# A minibinder against a Mesotoga flavodoxin-like protein

The target is a flavodoxin/nitric oxide synthase family protein from Mesotoga, or possibly one domain of it. Its binding site is a largely hydrophobic surface where a helix lies beside several strands, bordered by loops and charged side chains.

Target sequence: MPRVVVLSKSRYGSSEKHATWIAEELEADLFAADSFDGKKFHSYECVVFGGSLYASELIGINVTNENFETLRNKKVVLISVGTSPARPEVLEEIKLKNLTPEMICHAEFHYLRGALTSIN

Starting binder, 83 residues: DAEEAIEDIIKSFADRFQQIAGEIKDEDEAIDAIDEIVESVIEDFREIIGDDDDDEEISEELADRIDDFGLLRIILMILYSRR

Computed backbone of the complex, before any changes:
Amino acid sequence: MPRVVVLSKSRYGSSEKHATWIAEELEADLFAADSFDGKKFHSYECVVFGGSLYASELIGINVTNENFETLRNKKVVLISVGTSPARPEVLEEIKLKNLTPEMICHAEFHYLRGALTSIN
Amino acid sequence: DAEEAIEDIIKSFADRFQQIAGEIKDEDEAIDAIDEIVESVIEDFREIIGDDDDDEEISEELADRIDDFGLLRIILMILYSRR
């Protein structure tokens, strides 16, 4: 079975709740992004990162950016939770501020607005 | 308890999709199947909350759960990729 790791960074538990559901359903390992050793990415075929935005920053996302060479051949899903409407300029700012161009092209990016954000 | 019902619904449909994912080879067909499952989950949840709203305005409880439905879609896309 492909191995999946879920990383989360949460202030108030909402992103952690979502990360827990994903990890349980996928039978994936779950770690806090702050404490994850990036060398461990090698052991997984799929990486899911879930984090809350803070001033358009995904705190903890650097462990994925710093390991793109390992991740380029793996499935990468990035989930961000914020309070702003999902406008194109907001989504672009988040991507440009938090991701390298290579990661932008490679990863599947999702933005959830707390409580009222629909997913396209 | 709406959160528990949502979790049960997600697990039921995610399991169902994983069982048939090996038969779906066309990516567009897989996306259509995933979107059909998500629409079915929304309908099932609407029955649980008893919403008989004919206007297009989303009830407050359904709006609060849209993130959970989006997570179901993400889970199903990942399961398809792992097939």
């Amino acid at each position: 079975m492909p191995r999946v790791v879920v990383l989360s960074k949460s202030r108030y538990g909402s992103s952690e709740k979502h990360a827990t559901w994903i990890a349980e359903e996928l039978e994936a390992d779950l770690f806090a992004a702050d404490s994850f050793d990036g060398k461990k990415f090698h052991s997984y075929e799929c990486v899911v990162f879930g984090g809350s935005l803070y001033a358009s920053e995904l705190i903890g996302i650097n462990v994925t950016n710093e390991n793109f060479e390992t991740l380029r051949n793996k499935k990468v899903v990035l989930i961000s939770v914020g309070t702003s409407p999902a406008r194109p300029e907001v989504l672009e700012e988040i991507k440009l501020k938090n991701l390298t161009p290579e990661m932008i092209c490679h990863a599947e990016f999702h933005y959830l607005r707390g409580a009222l954000t629909s997913i396209n | 308890d709406a959160e528990e019902a949502i979790e049960d619904i997600i697990k039921s449909f995610a399991d169902r999709f994983q069982q048939i994912a090996g038969e779906i080879k066309d990516e567009d067909e897989a996306i259509d199947a995933i979107d059909e499952i998500v629409e079915s989950v929304i309908e099932d949840f609407r029955e649980i909350i008893g919403d008989d709203d004919d206007d297009e305005e989303i009830s407050e409880e359904l709006a609060d759960r849209i993130d959970d439905f989006g997570l179901l879609r993400i889970i199903l896309m990942i399961l398809y990729s792992r097939r």

All structures and binding outcomes described here are computed, not measured. Each mutant is made from, and compared with, the best design so far, called the reference. Replacements are always in the binder, which initially meets the target mainly through helix 3.

## Helix 3 and the central hydrophobic surface

The first mutant combines p.Glu3Tyr in helix 1 with p.Asp67Asn in helix 3. Glu3 forms a salt bridge with target Lys17, and Asp67 rests against target Leu112. The calculation disfavors the pair and finds no reliable binding mode. Losing the charge pair may matter, but the two effects cannot be separated here.

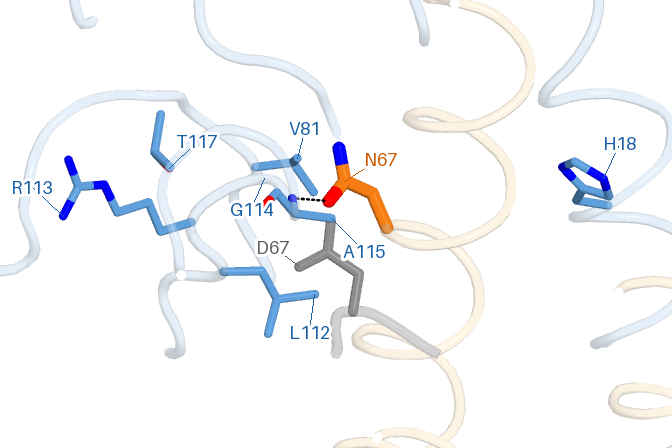
Replacement p.Asp67Asn near target Leu112, Arg113 and Gly114, with the old side chain gray, the new one orange and target residues blue. The close-ups each come from a single predicted structure, whose polar contacts are dashed; some don't hold up in repeat predictions, and the text doesn't count them.

Next come p.Asp68Gln and p.Leu71Phe. Asp68 touches target Trp21, while Leu71 sits among target His18, Trp21, Ile22 and Leu112. This mutant is a poorer predicted binder, and its placement is uncertain. A rigid ring may fit badly in the space leucine fills, although the glutamine could also be responsible.

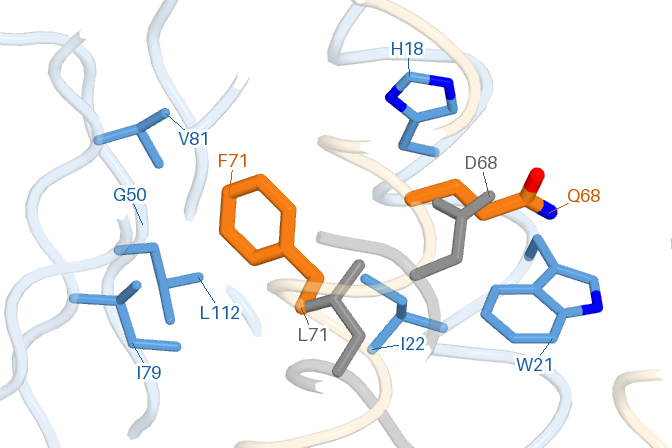
Replacements p.Leu71Phe and p.Asp68Gln near target His18, Trp21, Ile22 and Leu112.

The replacement p.Ile75Val shortens a side chain that meets Ile22 and Glu25 on the target helix. The modelled interaction gets weaker, and the starting design remains the reference. No dependable complex emerges, so looser packing in this background is only a possible explanation.

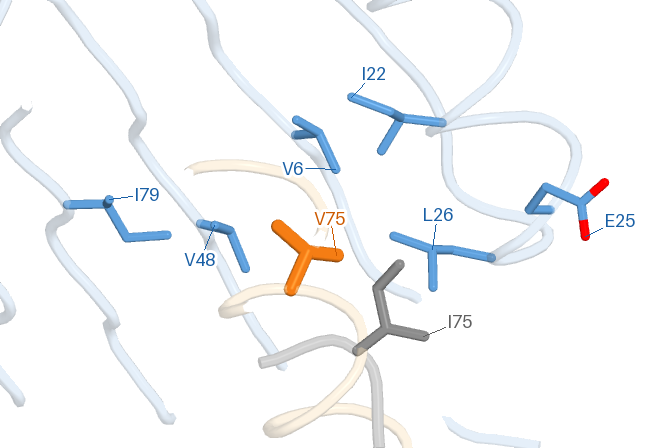
Replacement p.Ile75Val near target Ile22, Glu25 and Leu26.

## The end of helix 3 and the target strands

Another mutant pairs p.Ile31Arg with p.Arg82Leu. Ile31, in helix 2, has no lasting target contact. Arg82, near the binder's C terminus, lies against target Pro2 and Val4 and hydrogen bonds to the backbone of target Pro2 and Leu26. The pair is computed to be favorable, and both replacements enter the reference. Leu82 makes a backbone hydrogen bond to target Arg3, while Arg31 finds no steady partner. These contacts do not readily explain the gain.

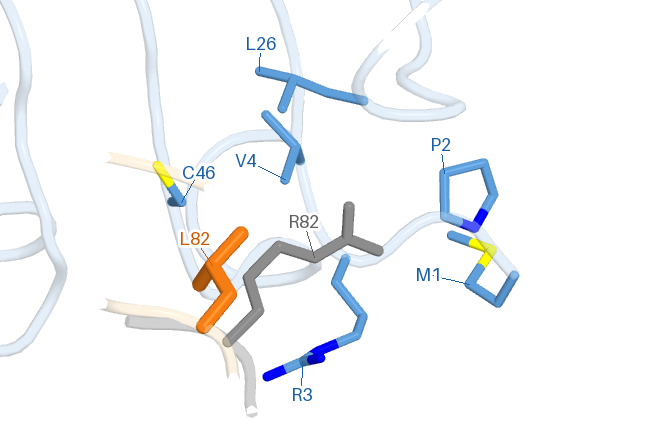
Replacement p.Arg82Leu near target Pro2, Arg3, Val4 and Cys46.

Within helix 3, p.Glu60His accompanies p.Ile74Gln. Glu60 has no regular partner, whereas Ile74 contacts target Ile79, His110 and Leu112. The modelled interaction gets much weaker, with no well-defined complex. The likelier cause is a polar amide placed on strands that would shield it from water without satisfying its hydrogen bonds.

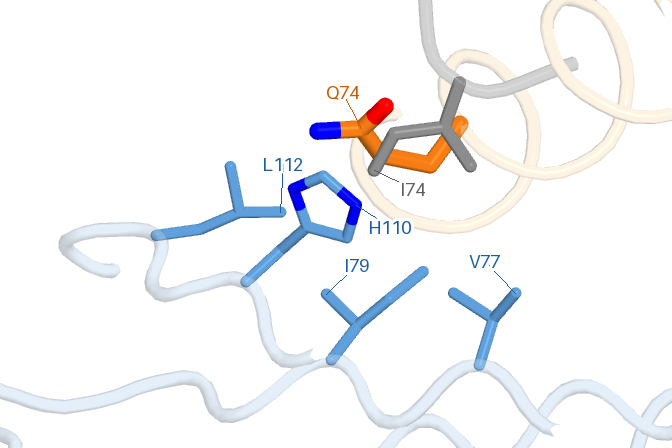
Replacement p.Ile74Gln near target Val77, Ile79, His110 and Leu112.

The replacements p.Ile10Met and p.Leu82Trp alter a helix 1 residue touching target Trp21 and the leucine whose backbone bonds to target Arg3. Together they are strongly disfavored by the calculation, and the binder cannot be placed reliably. Tryptophan may be too bulky at this edge, but methionine's part is unknown.

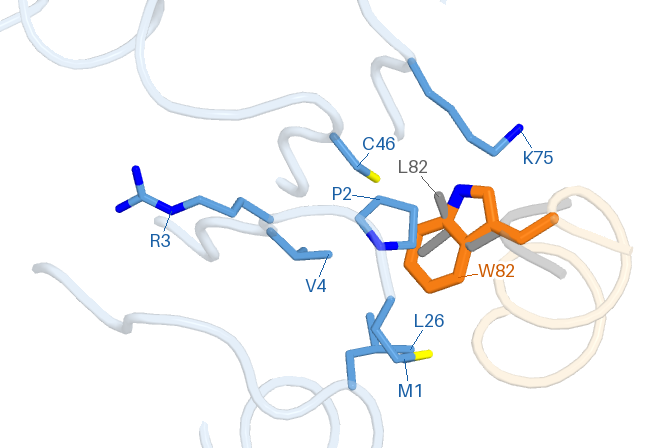
Replacement p.Leu82Trp near target Arg3, Val4, Leu26 and Cys46.

## Around target Leu112 and Arg113

In helix 3, p.Gly70Ile adds a side chain where glycine only grazes target Leu112. The result is a better predicted binder and becomes the reference. Ile70 now packs against that leucine, plausibly burying more nonpolar surface.

The binder also shifts. Its Asp67 gains a hydrogen bond to the backbone of target Arg113, and its Arg73 pairs with target Glu108, although its Arg31 approaches the similarly charged target Lys75. Binder Ile10 and Asp68 lose their packing with target Trp21, as does Asp67 with target His18. The gain may therefore reflect the whole rearrangement.

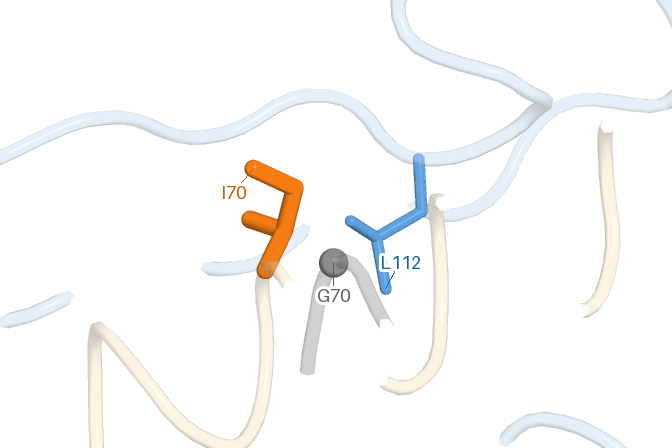
Replacement p.Gly70Ile beside target Leu112.

Two turns earlier, p.Ala63Ile enlarges a residue lying against target Arg113. This is expected to hurt. Ile63 keeps the contact, but binder Asp67 loses its bond to that arginine's backbone, suggesting that the added bulk obstructs a close approach.

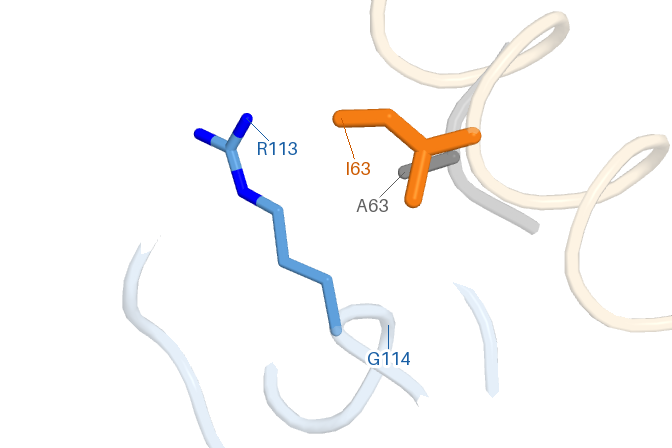
Replacement p.Ala63Ile beside target Arg113 and Gly114.

The next mutant joins p.Glu57Met, at a loop position without a steady partner, to p.Ile74Asn, where isoleucine covers target Ile79 and His110. It is a far poorer predicted binder, with no trustworthy geometry. Both polar replacements of Ile74 thus accompany large losses, suggesting a need for hydrocarbon there, though neither is tested alone.

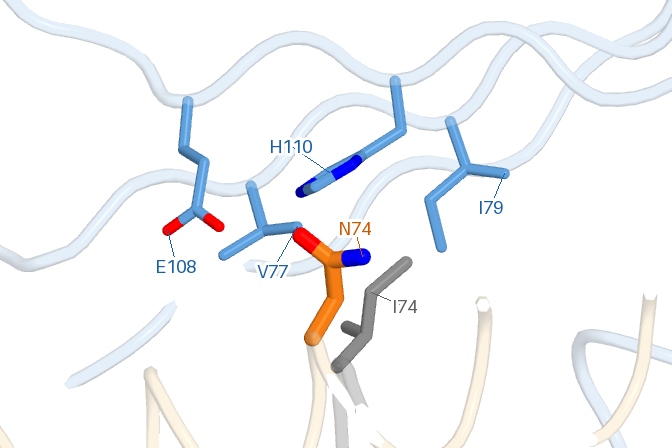
Replacement p.Ile74Asn, laid onto the earlier design's pose, near target Val77, Ile79 and His110.

Now p.Asp67Asn is made by itself. In this reference, Asp67 touches target Leu112 and Arg113 and hydrogen bonds to the backbone of target Arg113 and Gly114. The modelled interaction gets stronger, and the replacement is kept. Asn67 retains the Leu112 contact and the Arg113 bond, while binder Asp55 gains a backbone hydrogen bond to the same arginine. A neutral amide may cost less to bury than a carboxylate. The first mutant's loss therefore probably comes from Tyr3 or from its different background.

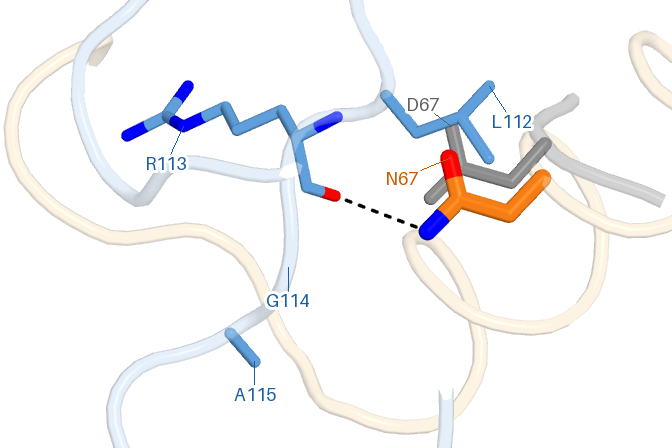
Replacement p.Asp67Asn beside target Leu112, Arg113, Gly114 and Ala115.

## The binder loop and the margins of the site

One mutant carries both p.Ile58Asn and p.Asp68Met. Ile58, in the loop before helix 3, leans on target Arg113 and Ala115, while Asp68 now just brushes target Trp21. The combination is computed to be highly unfavorable. Met68 packs against the tryptophan, but Asn58 disengages. Binder Asp55 also loses its bond to target Arg113, and binder Glu27 its salt bridge to target Lys75. The new packing apparently cannot offset these losses.

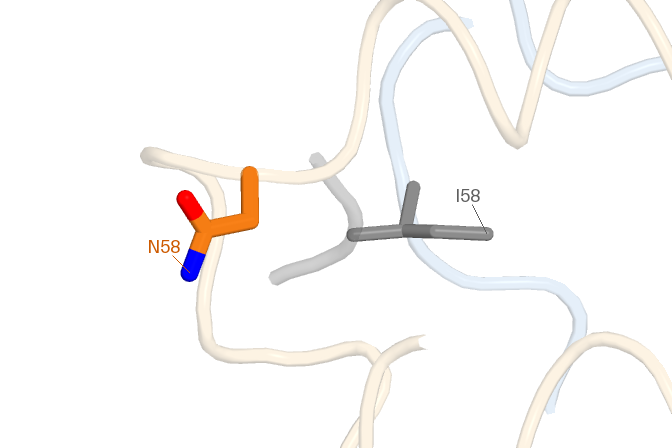
Replacement p.Ile58Asn, with the old binder laid onto the new pose and no target residue near enough to draw.

Late in helix 3, p.Leu79Val changes a residue resting on target Leu26. The modelled interaction becomes far weaker. Valine scarcely reaches that leucine, and its lower helix propensity may add to the cost of its shorter reach.

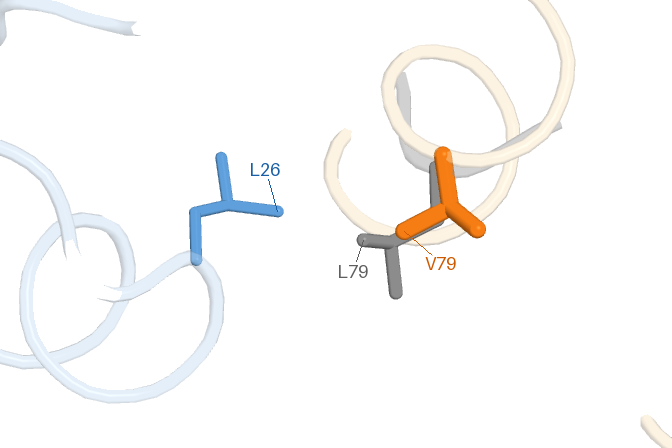
Replacement p.Leu79Val beside target Leu26.

The single replacement p.Ile58Glu revisits the loop's contact with target Arg113 and Ala115. The calculation disfavors it. Although opposite in charge to the arginine, Glu58 makes no lasting contact, and binder Asp55 again loses its backbone bond. Nonpolar packing at position 58 seems to hold the loop against the target.

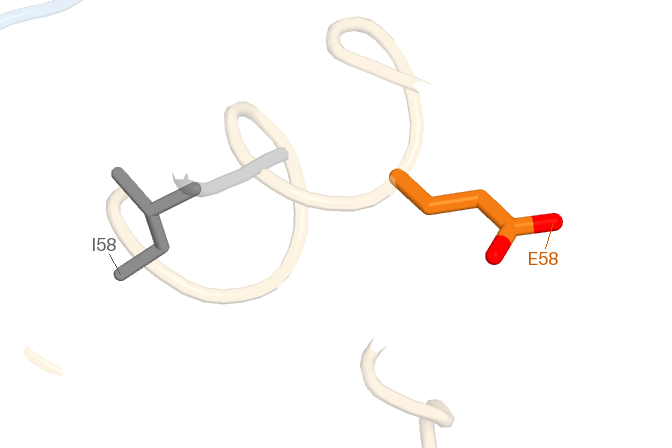
Replacement p.Ile58Glu, with the old binder laid onto the new pose and no target residue within drawing range.

## The two flanks of helix 3

With p.Ile70Trp, an aromatic ring replaces the side chain covering target Leu112. The mutant is a poorer predicted binder. Trp70 touches target His110 and Leu112 and hydrogen bonds to the histidine, yet binder Leu71 loses contact with target Ile22, and binder Ile78 with target Cys46. The ring may lever the helix away from its other partners.

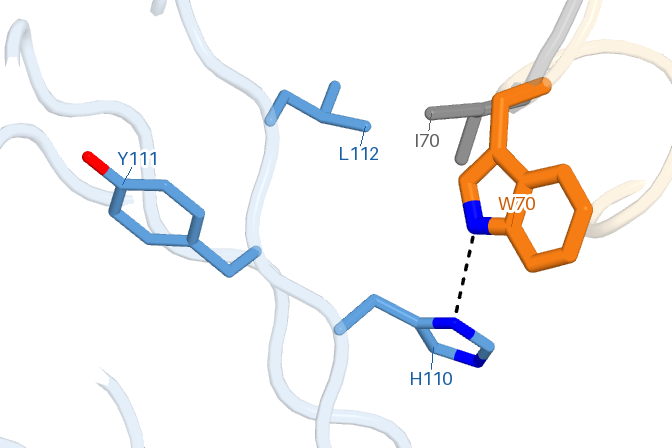
Replacement p.Ile70Trp beside target His110, Tyr111 and Leu112.

The replacement p.Arg73Gln neutralizes a residue that forms a salt bridge with target Glu108 and lies against target His110. Predicted binding is essentially unchanged, and the reference keeps arginine. Gln73 only skims the histidine, so the salt bridge appears dispensable.

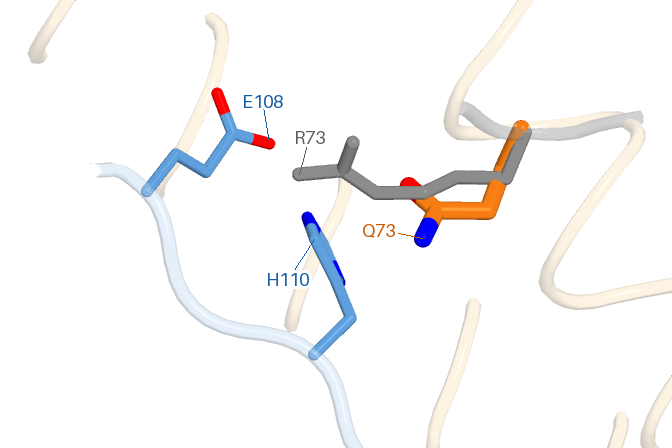
Replacement p.Arg73Gln beside target Glu108 and His110.

On the opposite flank, p.Ile75Gln alters a contact with target Trp21, Ile22 and Glu25. It is expected to hurt considerably. Gln75 touches target Trp21, Glu25 and Leu26 and hydrogen bonds to the glutamate, but leaves Ile22. The added bond probably does not repay the lost hydrophobic packing.

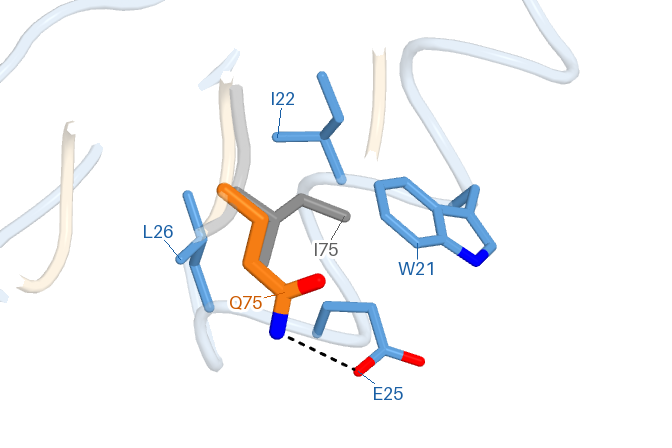
Replacement p.Ile75Gln among target Trp21, Ile22, Glu25 and Leu26.

Returning to the arginine that meets target Glu108 and His110, p.Arg73Leu introduces a nonpolar side chain. The calculation strongly disfavors it. Leu73 has no stable partner, and contacts change widely. Binder Arg46, Leu71 and Met77 gain packing with target Ala86, Ile79 and Glu108, respectively. Meanwhile, binder Asp55 and Ile58 lose their interactions with target Arg113, and binder Glu27 its bridge to target Lys75. Since glutamine is tolerated, this rearrangement is a likelier cause than loss of charge alone.

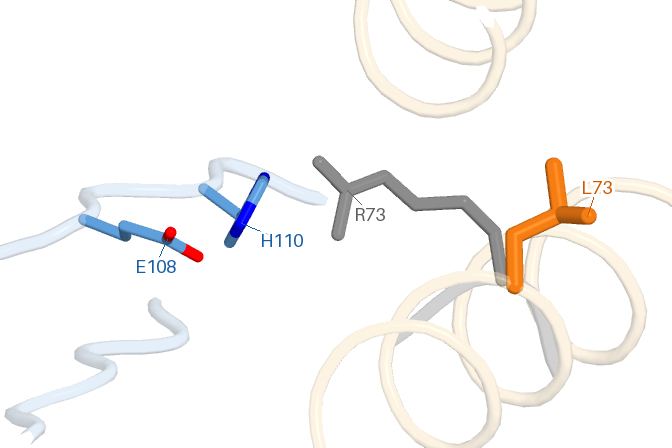
Replacement p.Arg73Leu beside target Glu108 and His110.

Facing the target helix, p.Ile75Val is combined with p.Leu79Arg. Ile75 contacts target Trp21, Ile22 and Glu25, and Leu79 contacts target Leu26. The pair is favored by the calculation, and both are retained. Val75 keeps its predecessor's partners and adds Leu26, while Arg79 forms a salt bridge with target Glu25 and hydrogen bonds to its backbone. Valine alone is disfavored in the starting design, so arginine may supply the gain, but the changed background prevents a firm assignment.

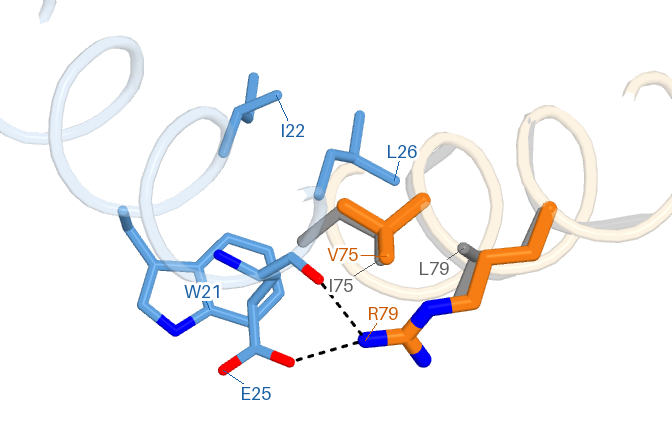
Replacements p.Ile75Val and p.Leu79Arg beside target Trp21, Ile22, Glu25 and Leu26.

## The whole interface

This last mutant is the best overall and a far better predicted binder than the start, with a confidently modelled interface. It carries p.Ile31Arg, p.Asp67Asn, p.Gly70Ile, p.Ile75Val, p.Leu79Arg and p.Arg82Leu.

Final sequence: DAEEAIEDIIKSFADRFQQIAGEIKDEDEARDAIDEIVESVIEDFREIIGDDDDDEEISEELADRINDFILLRIVLMIRYSLR

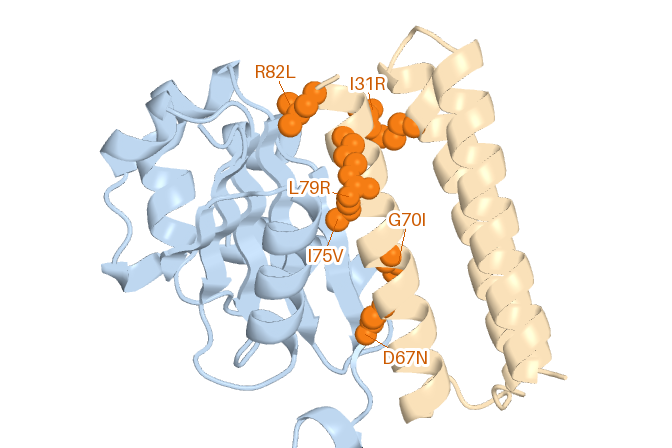
The final complex, with the target pale blue, the binder pale orange and side chains that differ from the start as orange spheres.

For this target, the predictions favor an aliphatic stripe along binder helix 3. Ile70 and Ile74 cover the target strands at Ile79, His110 and Leu112, while binder Leu71, Val75 and Ile78 meet the target helix from His18 to Leu26. Polar groups suit the borders, with a neutral amide at binder position 67 bonding to the backbone of target Arg113 and, alongside Val75, an arginine at 79 reaching target Glu25. The calculations also prefer a hydrophobic loop anchor at binder position 58, a small residue at 63 and a long polar one, charged or not, at 73.

They argue against polar side chains at 58, 75 and probably 74, and against isoleucine at 63, tryptophan at 70, leucine at 73 and valine at 79. Aromatic rings at 71 and 82 are also suspect, though tested only in pairs. A new local contact is not expected to help if it costs the central packing or the loop's hold on target Arg113.